# Swaps in a minibinder against a HipA N-terminal subdomain 1 domain-containing protein

The target is a HipA N-terminal subdomain 1 domain-containing protein from Eubacteriales.

Target sequence: MSTDDYLYLTWRPPNGKIYYIVGTLSKKEHFEFAYGHAVDDAIKNGFTPLISFPDLNKVYKSKDMFPAFACRLPDKNRRDIENILQKYGMTEYDEYEFLKRSGARLPIDTLWFIEPQPVRFEGFKNEN

Starting binder: QLSKRTIDIIIDIQKKNGTFSYKIAAELRKNPSEKGVLETLKKHLSPADVQQIYIDLKEKLSQ

A model of the two together, with the target as the first chain:
Amino acid sequence: MSTDDYLYLTWRPPNGKIYYIVGTLSKKEHFEFAYGHAVDDAIKNGFTPLISFPDLNKVYKSKDMFPAFACRLPDKNRRDIENILQKYGMTEYDEYEFLKRSGARLPIDTLWFIEPQPVRFEGFKNEN
Amino acid sequence: QLSKRTIDIIIDIQKKNGTFSYKIAAELRKNPSEKGVLETLKKHLSPADVQQIYIDLKEKLSQ
């Protein structure tokens, strides 16, 4: 069975009400990262492309999780790592699952990962 | 059915996001049901672009 397994990297501008899906991280036989169309508008609103991914048009590929994302996670060698994993419902340290479950938010920026969400264009009641 | 106003907002969002085309706009106007709009967007745009339109629409409608 084919399943799509990917996360959106999001960014929120200072004082902004919306966030931008600046890129997509995909889990296939290898990891892939690419910026999306929204990155151009995000840049106009203050987003700086990630140092590890300077080419806005390239699909980056790696067998291992990109260090730029892995560094956002708790260190796997922490004394309390098993408690942290249990908090997220994990039985082993898996970087992709950790990004998915934690969002990998840091206090120093407004970058985080989200899973694709159901898109529902709720019908406006026709008000006449 | 999504109202003409909501369809116009979606189109305006696409123009801002760089995902606009006259073909998509015409198809949206011809198929204005909730399902029709979603299928039209998914047919022409990446999942990320569809998600961004959804995010922007929700914010616009909450104002």

All structures and binding effects described here are computed predictions, not measurements.

## Trial 1: I10->W

I10, in the binder's first helix, grazes target F121. The I10->W variant is predicted to bind more weakly than its parent, the best design so far, and is dropped. It has no reliable pose, so the cause is uncertain, though the indole may be too bulky here.

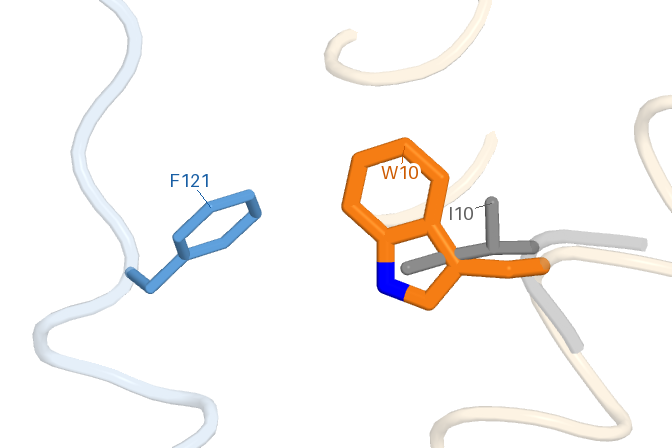
I10->W beside target F121, with the old side chain gray, the new one orange and target residues blue. The close-ups each come from a single predicted structure, whose polar contacts are dashed; the discussion ignores those that don't recur across predictions.

## Trial 2: K16->A and D49->F

Binder K16, in helix 1, forms a salt bridge with target D41, while D49, in helix 4, packs against and hydrogen-bonds to target H37. The binder with both swaps is predicted to underperform the parent badly and is dropped. No dependable pose emerges. Both swaps remove polar groups, but their effects cannot be separated.

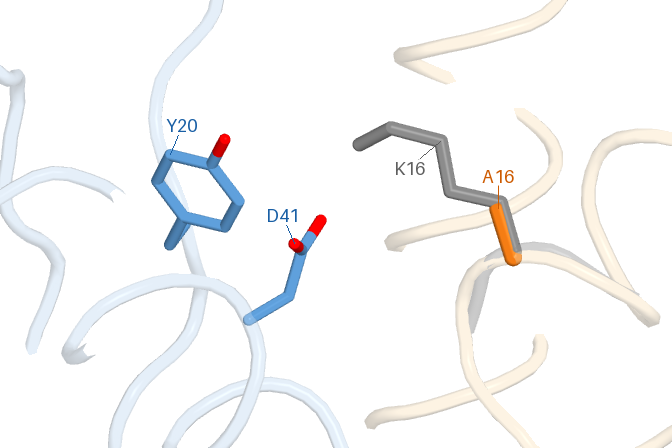
K16->A, laid onto the parent's pose, with target Y20 and D41.

## Trial 3: L57->F

L57, in binder helix 4, rests against target F121. With L57->F, modelled binding rises, and the variant becomes the parent. F57 keeps that contact and reaches target G123, while binder S3 gains packing and backbone hydrogen bonds with target F124. The larger ring probably covers this aromatic loop better.

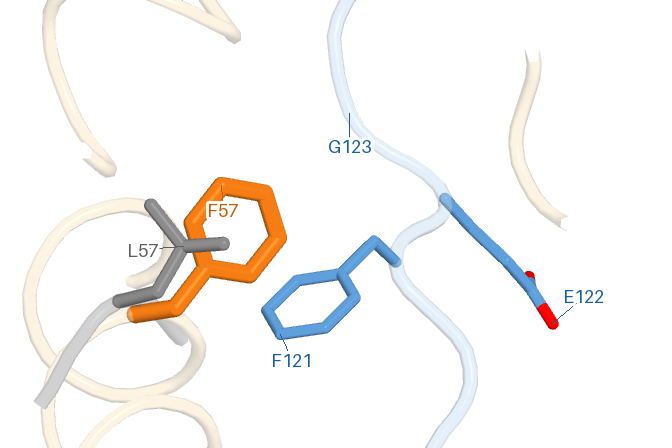
L57->F with target F121, E122 and G123.

## Trial 4: L61->G

L61, near the end of binder helix 4, packs against target F124. Predicted binding holds steady with L61->G, and the parent stays. Glycine scarcely reaches F124 and binder S3 loses its hold there, but binder F57 picks up target E122 and F124, which may compensate.

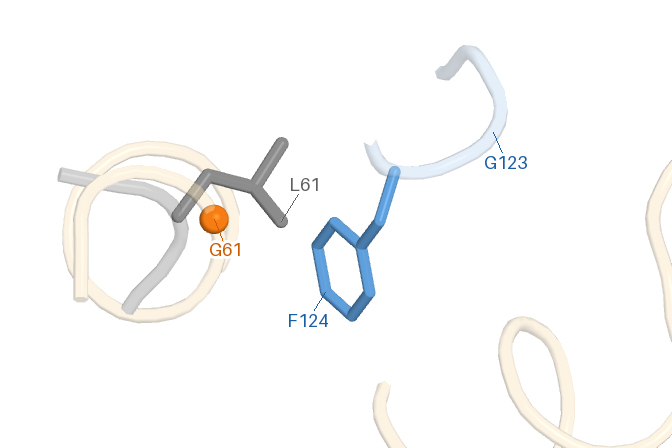
L61->G with target G123 and F124.

## Trial 5: Q52->Y

Q52, in binder helix 4, hydrogen-bonds to the backbone of target Y19 and I21 and lies against target Y20 and A38. Grafting Q52->Y onto the parent greatly loosens its predicted grip, and the swap is discarded. The variant cannot be placed with confidence. Tyrosine probably cannot reproduce the amide's pairing with the backbone.

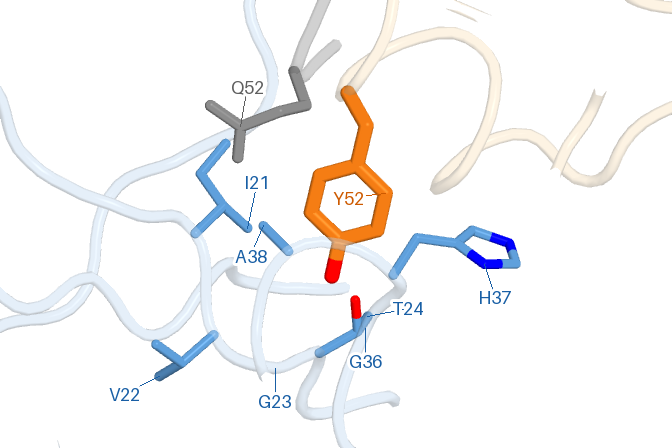
Q52->Y with target I21, V22, G23, T24, G36, H37 and A38.

## Trial 6: E34->Q

E34, in binder helix 3, forms a salt bridge with target K125. The E34->Q variant is predicted to bind more strongly and becomes the parent. Q34 gives up the bridge but hydrogen-bonds to the backbone of target V119 and F121 and packs against target R120. Unlike a carboxylate, an amide can donate hydrogen bonds, which may help in this parent.

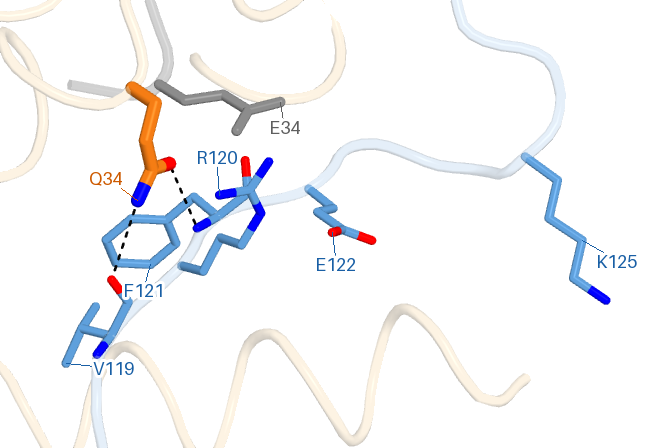
E34->Q with target V119, R120, F121, E122 and K125.

## Trial 7: Q52->F

Binder Q52 still hydrogen-bonds to the backbone of target Y19 and I21. The binder with Q52->F falls far short of the parent in predicted binding and is dropped. Again no trustworthy pose results. The two aromatic swaps together suggest that this site needs the amide, has no room for a ring, or both.

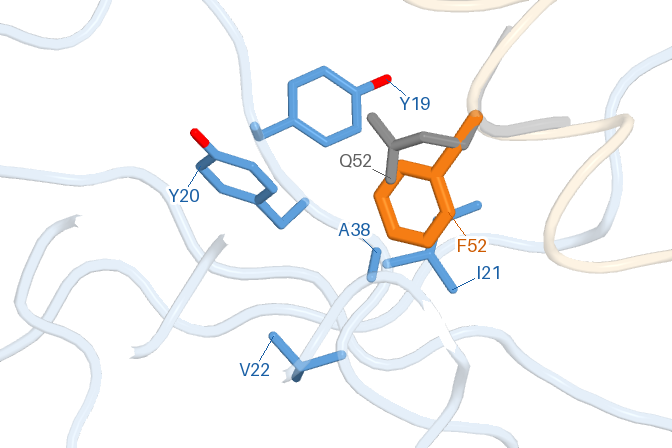
Q52->F, laid onto the parent's pose, with target Y19, Y20, I21, V22 and A38.

## Trial 8: F57->L

Binder F57 now lies against target F121 and E122. With F57->L, modelled binding drops steeply, so phenylalanine stays. Leucine touches target F121 and F124, but binder R5, I9 and I10 lose their contacts with those rings. In line with trial 3, the larger side chain appears to help seat this loop against the binder.

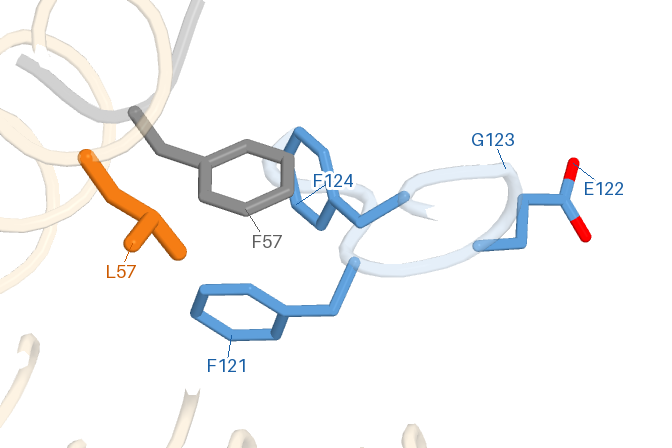
F57->L with target F121, E122, G123 and F124.

## Trial 9: T19->H

T19, in a binder loop, only brushes target H37. Predicted binding is about the same with T19->H, and the parent stays. H19 packs against H37, but the pose shifts: the binder's N-terminus gains contacts with target F124 through N126, while binder R5 and I9 leave F124. These changes may cancel.

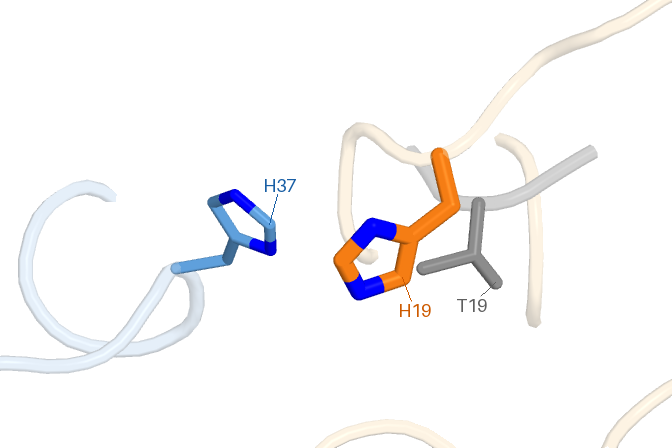
T19->H with target H37.

## Trial 10: G18->F

G18, in the same binder loop, makes marginal contact with target H37. Grafting G18->F onto the parent leaves its predicted grip essentially unchanged, and the swap is not kept. The ring finds no lasting partner on the target, so its nonpolar surface probably goes unused.

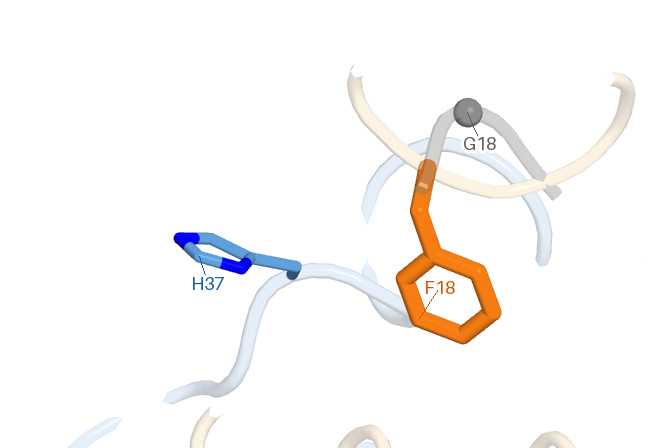
G18->F with target H37.

## Trial 11: I55->W

I55, in binder helix 4, sits against target Y19 and I21. The I55->W variant is predicted to bind far more weakly and is dropped. W55 keeps both neighbors and adds target T10 and I114, but binder Q34 loses its hydrogen bonds to the target backbone. The bulky indole may disturb the fit elsewhere despite touching more residues.

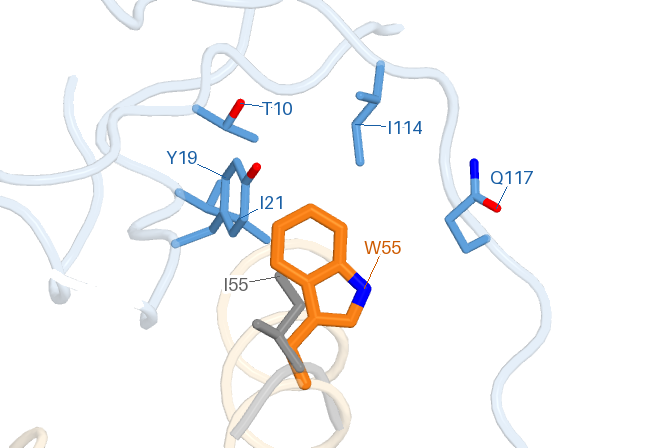
I55->W with target T10, Y19, I21, I114 and Q117.

## Trial 12: D56->E

D56, in binder helix 4, hardly reaches target I18. The binder with D56->E is predicted to outbind the parent and replaces it. E56 packs against I18, probably because the extra methylene adds reach with no change in charge. Elsewhere, binder Q52 gains contact with target Y20, and binder Q34 loses its hydrogen bond to target V119.

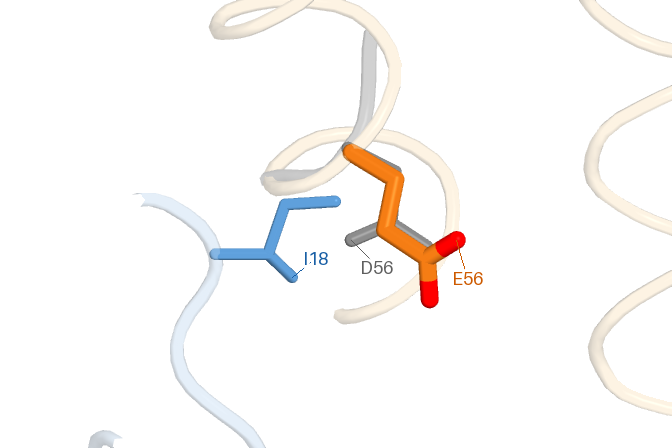
D56->E with target I18.

## Trial 13: P47->W and Q51->W

In binder helix 4, P47 lightly touches target Y6 and Y8. Q51 packs against target Y8, I21 and Q117 and hydrogen-bonds to the Q117 backbone. With both swaps, modelled binding falls sharply, and the parent stays. The indoles make new contacts, including target P118 and F121, but the Q117 bond disappears and the pose shifts. Their bulk may displace the helix, though neither can be singled out.

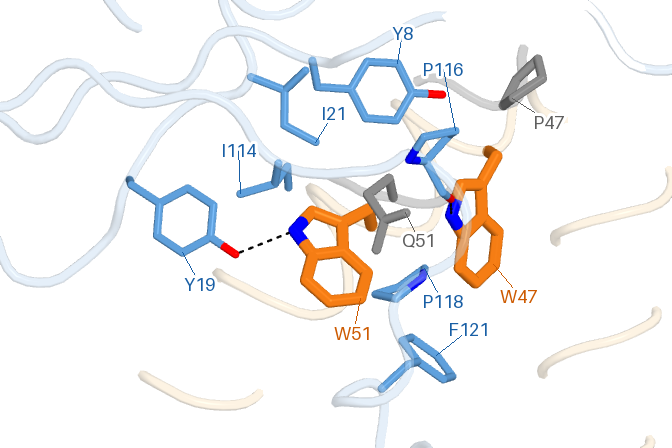
P47->W and Q51->W with target Y8, Y19, I21, I114, P116, P118 and F121.

## Trial 14: Q34->E

Binder Q34 now packs against target R120 and F121, without its earlier backbone hydrogen bonds. Predicted binding holds steady with Q34->E, and the parent stays. E34 touches target F121 and regains the salt bridge with target K125, but sits near the like charge of target E122. Attraction and repulsion may balance, and glutamine's earlier advantage seems to depend on context.

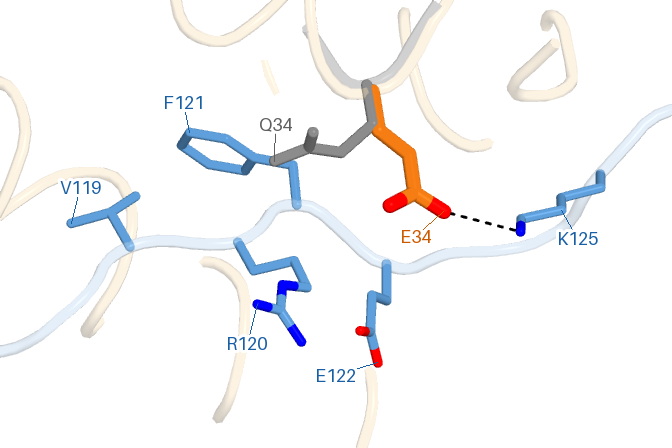
Q34->E with target V119, R120, F121, E122 and K125.

## Trial 15: N17->H and Q34->E

N17, in binder helix 1, skims target H37 and D41, and binder Q34 rests against target R120 and F121. Grafting both swaps onto the parent improves its predicted grip, and both are carried forward. H17 packs against target Y20, A38 and D41, while E34 behaves as in trial 14. Since Q34->E alone makes little difference, the gain likely comes from the imidazole's broader packing, although N17->H is not tested alone.

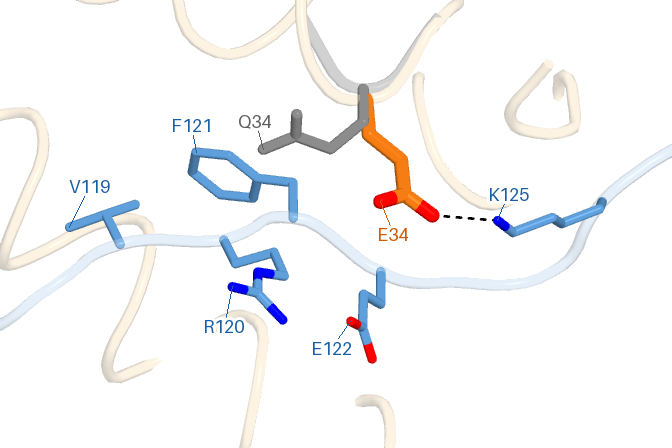
Q34->E with target V119, R120, F121, E122 and K125.

## Trial 16: R5->S

R5, in binder helix 1, lies against target F124. The R5->S variant is predicted to bind about as strongly as the parent, which stays. Serine makes no persistent target contact, and binder T6 loses its hydrogen bond to the F124 backbone. These contacts seem to contribute little.

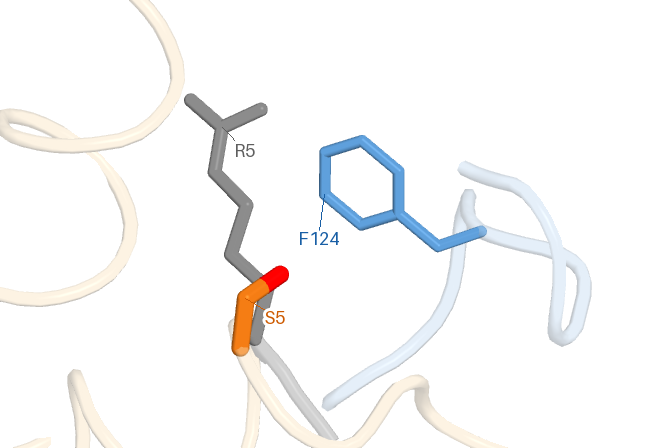
R5->S with target F124.

## Trial 17: L2->M

L2, in the binder's N-terminal loop, touches target G123. The binder with L2->M roughly matches the parent in predicted binding and is not kept. M2 contacts target F121 instead, and the salt bridge from binder E34 to target K125 lapses. This flexible end appears to accept either nonpolar side chain.

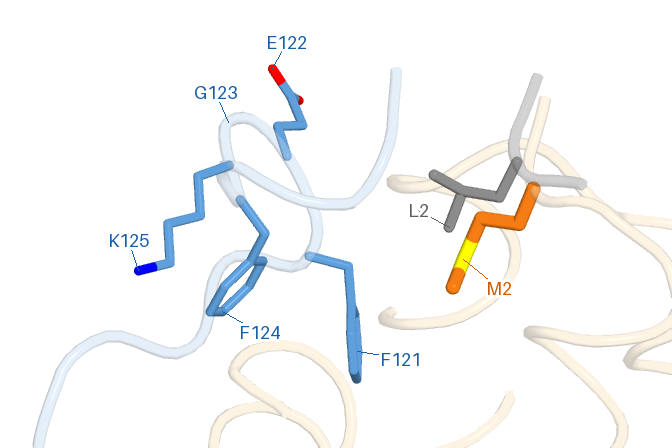
L2->M with target F121, E122, G123, F124 and K125.

## Trial 18: Y54->L

Y54, in binder helix 4, packs against target V119, R120 and F121. With Y54->L, modelled binding drops, and the parent stays. Leucine keeps V119 and F121 but misses R120, and binder I53 loses contact with F121. The broader tyrosine ring probably covers this stretch better.

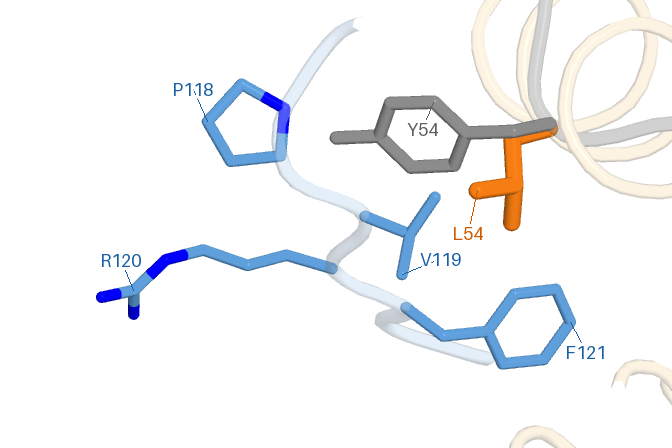
Y54->L with target P118, V119, R120 and F121.

## The resulting design

The best design overall comes from trial 15 and is predicted to bind far better than the starting binder, with a confidently modelled interface. It carries N17->H, D56->E and L57->F, with position 34 back at glutamate.

Final binder: QLSKRTIDIIIDIQKKHGTFSYKIAAELRKNPSEKGVLETLKKHLSPADVQQIYIEFKEKLSQ

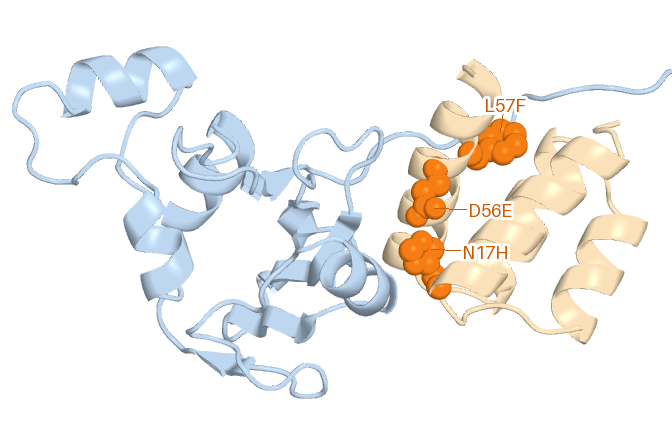
The final complex, with the target pale blue, the binder pale orange and side chains that differ from the start shown as orange spheres.

## What the target wants from a binder

The predictions favor an interface carried mainly by binder helix 4. Aromatic side chains at binder positions 54 and 57 suit the target loop around F121, and leucine does worse at both. Binder V37, L38 and L41 also surround that ring, though they are untested.

Against the target's I18 to I21 segment, the predictions favor glutamine at binder position 52 for backbone hydrogen bonds, a compact nonpolar isoleucine at 55 and the longer glutamate at 56. Histidine at binder position 17 appears to suit the patch formed by target Y20, A38 and D41. Binder K16 and D49, and likewise P47 and Q51, are best retained, although each pair is tested only jointly.

Binder position 34 accepts glutamate or glutamine depending on context, and the swaps tried at 2, 5, 18, 19 and 61 barely change predicted binding. The main thing to avoid is misplaced bulk: tryptophan at 10 or 55, tryptophans at 47 and 51 together, and aromatic rings at 52 all lower predicted binding, even where they add contacts.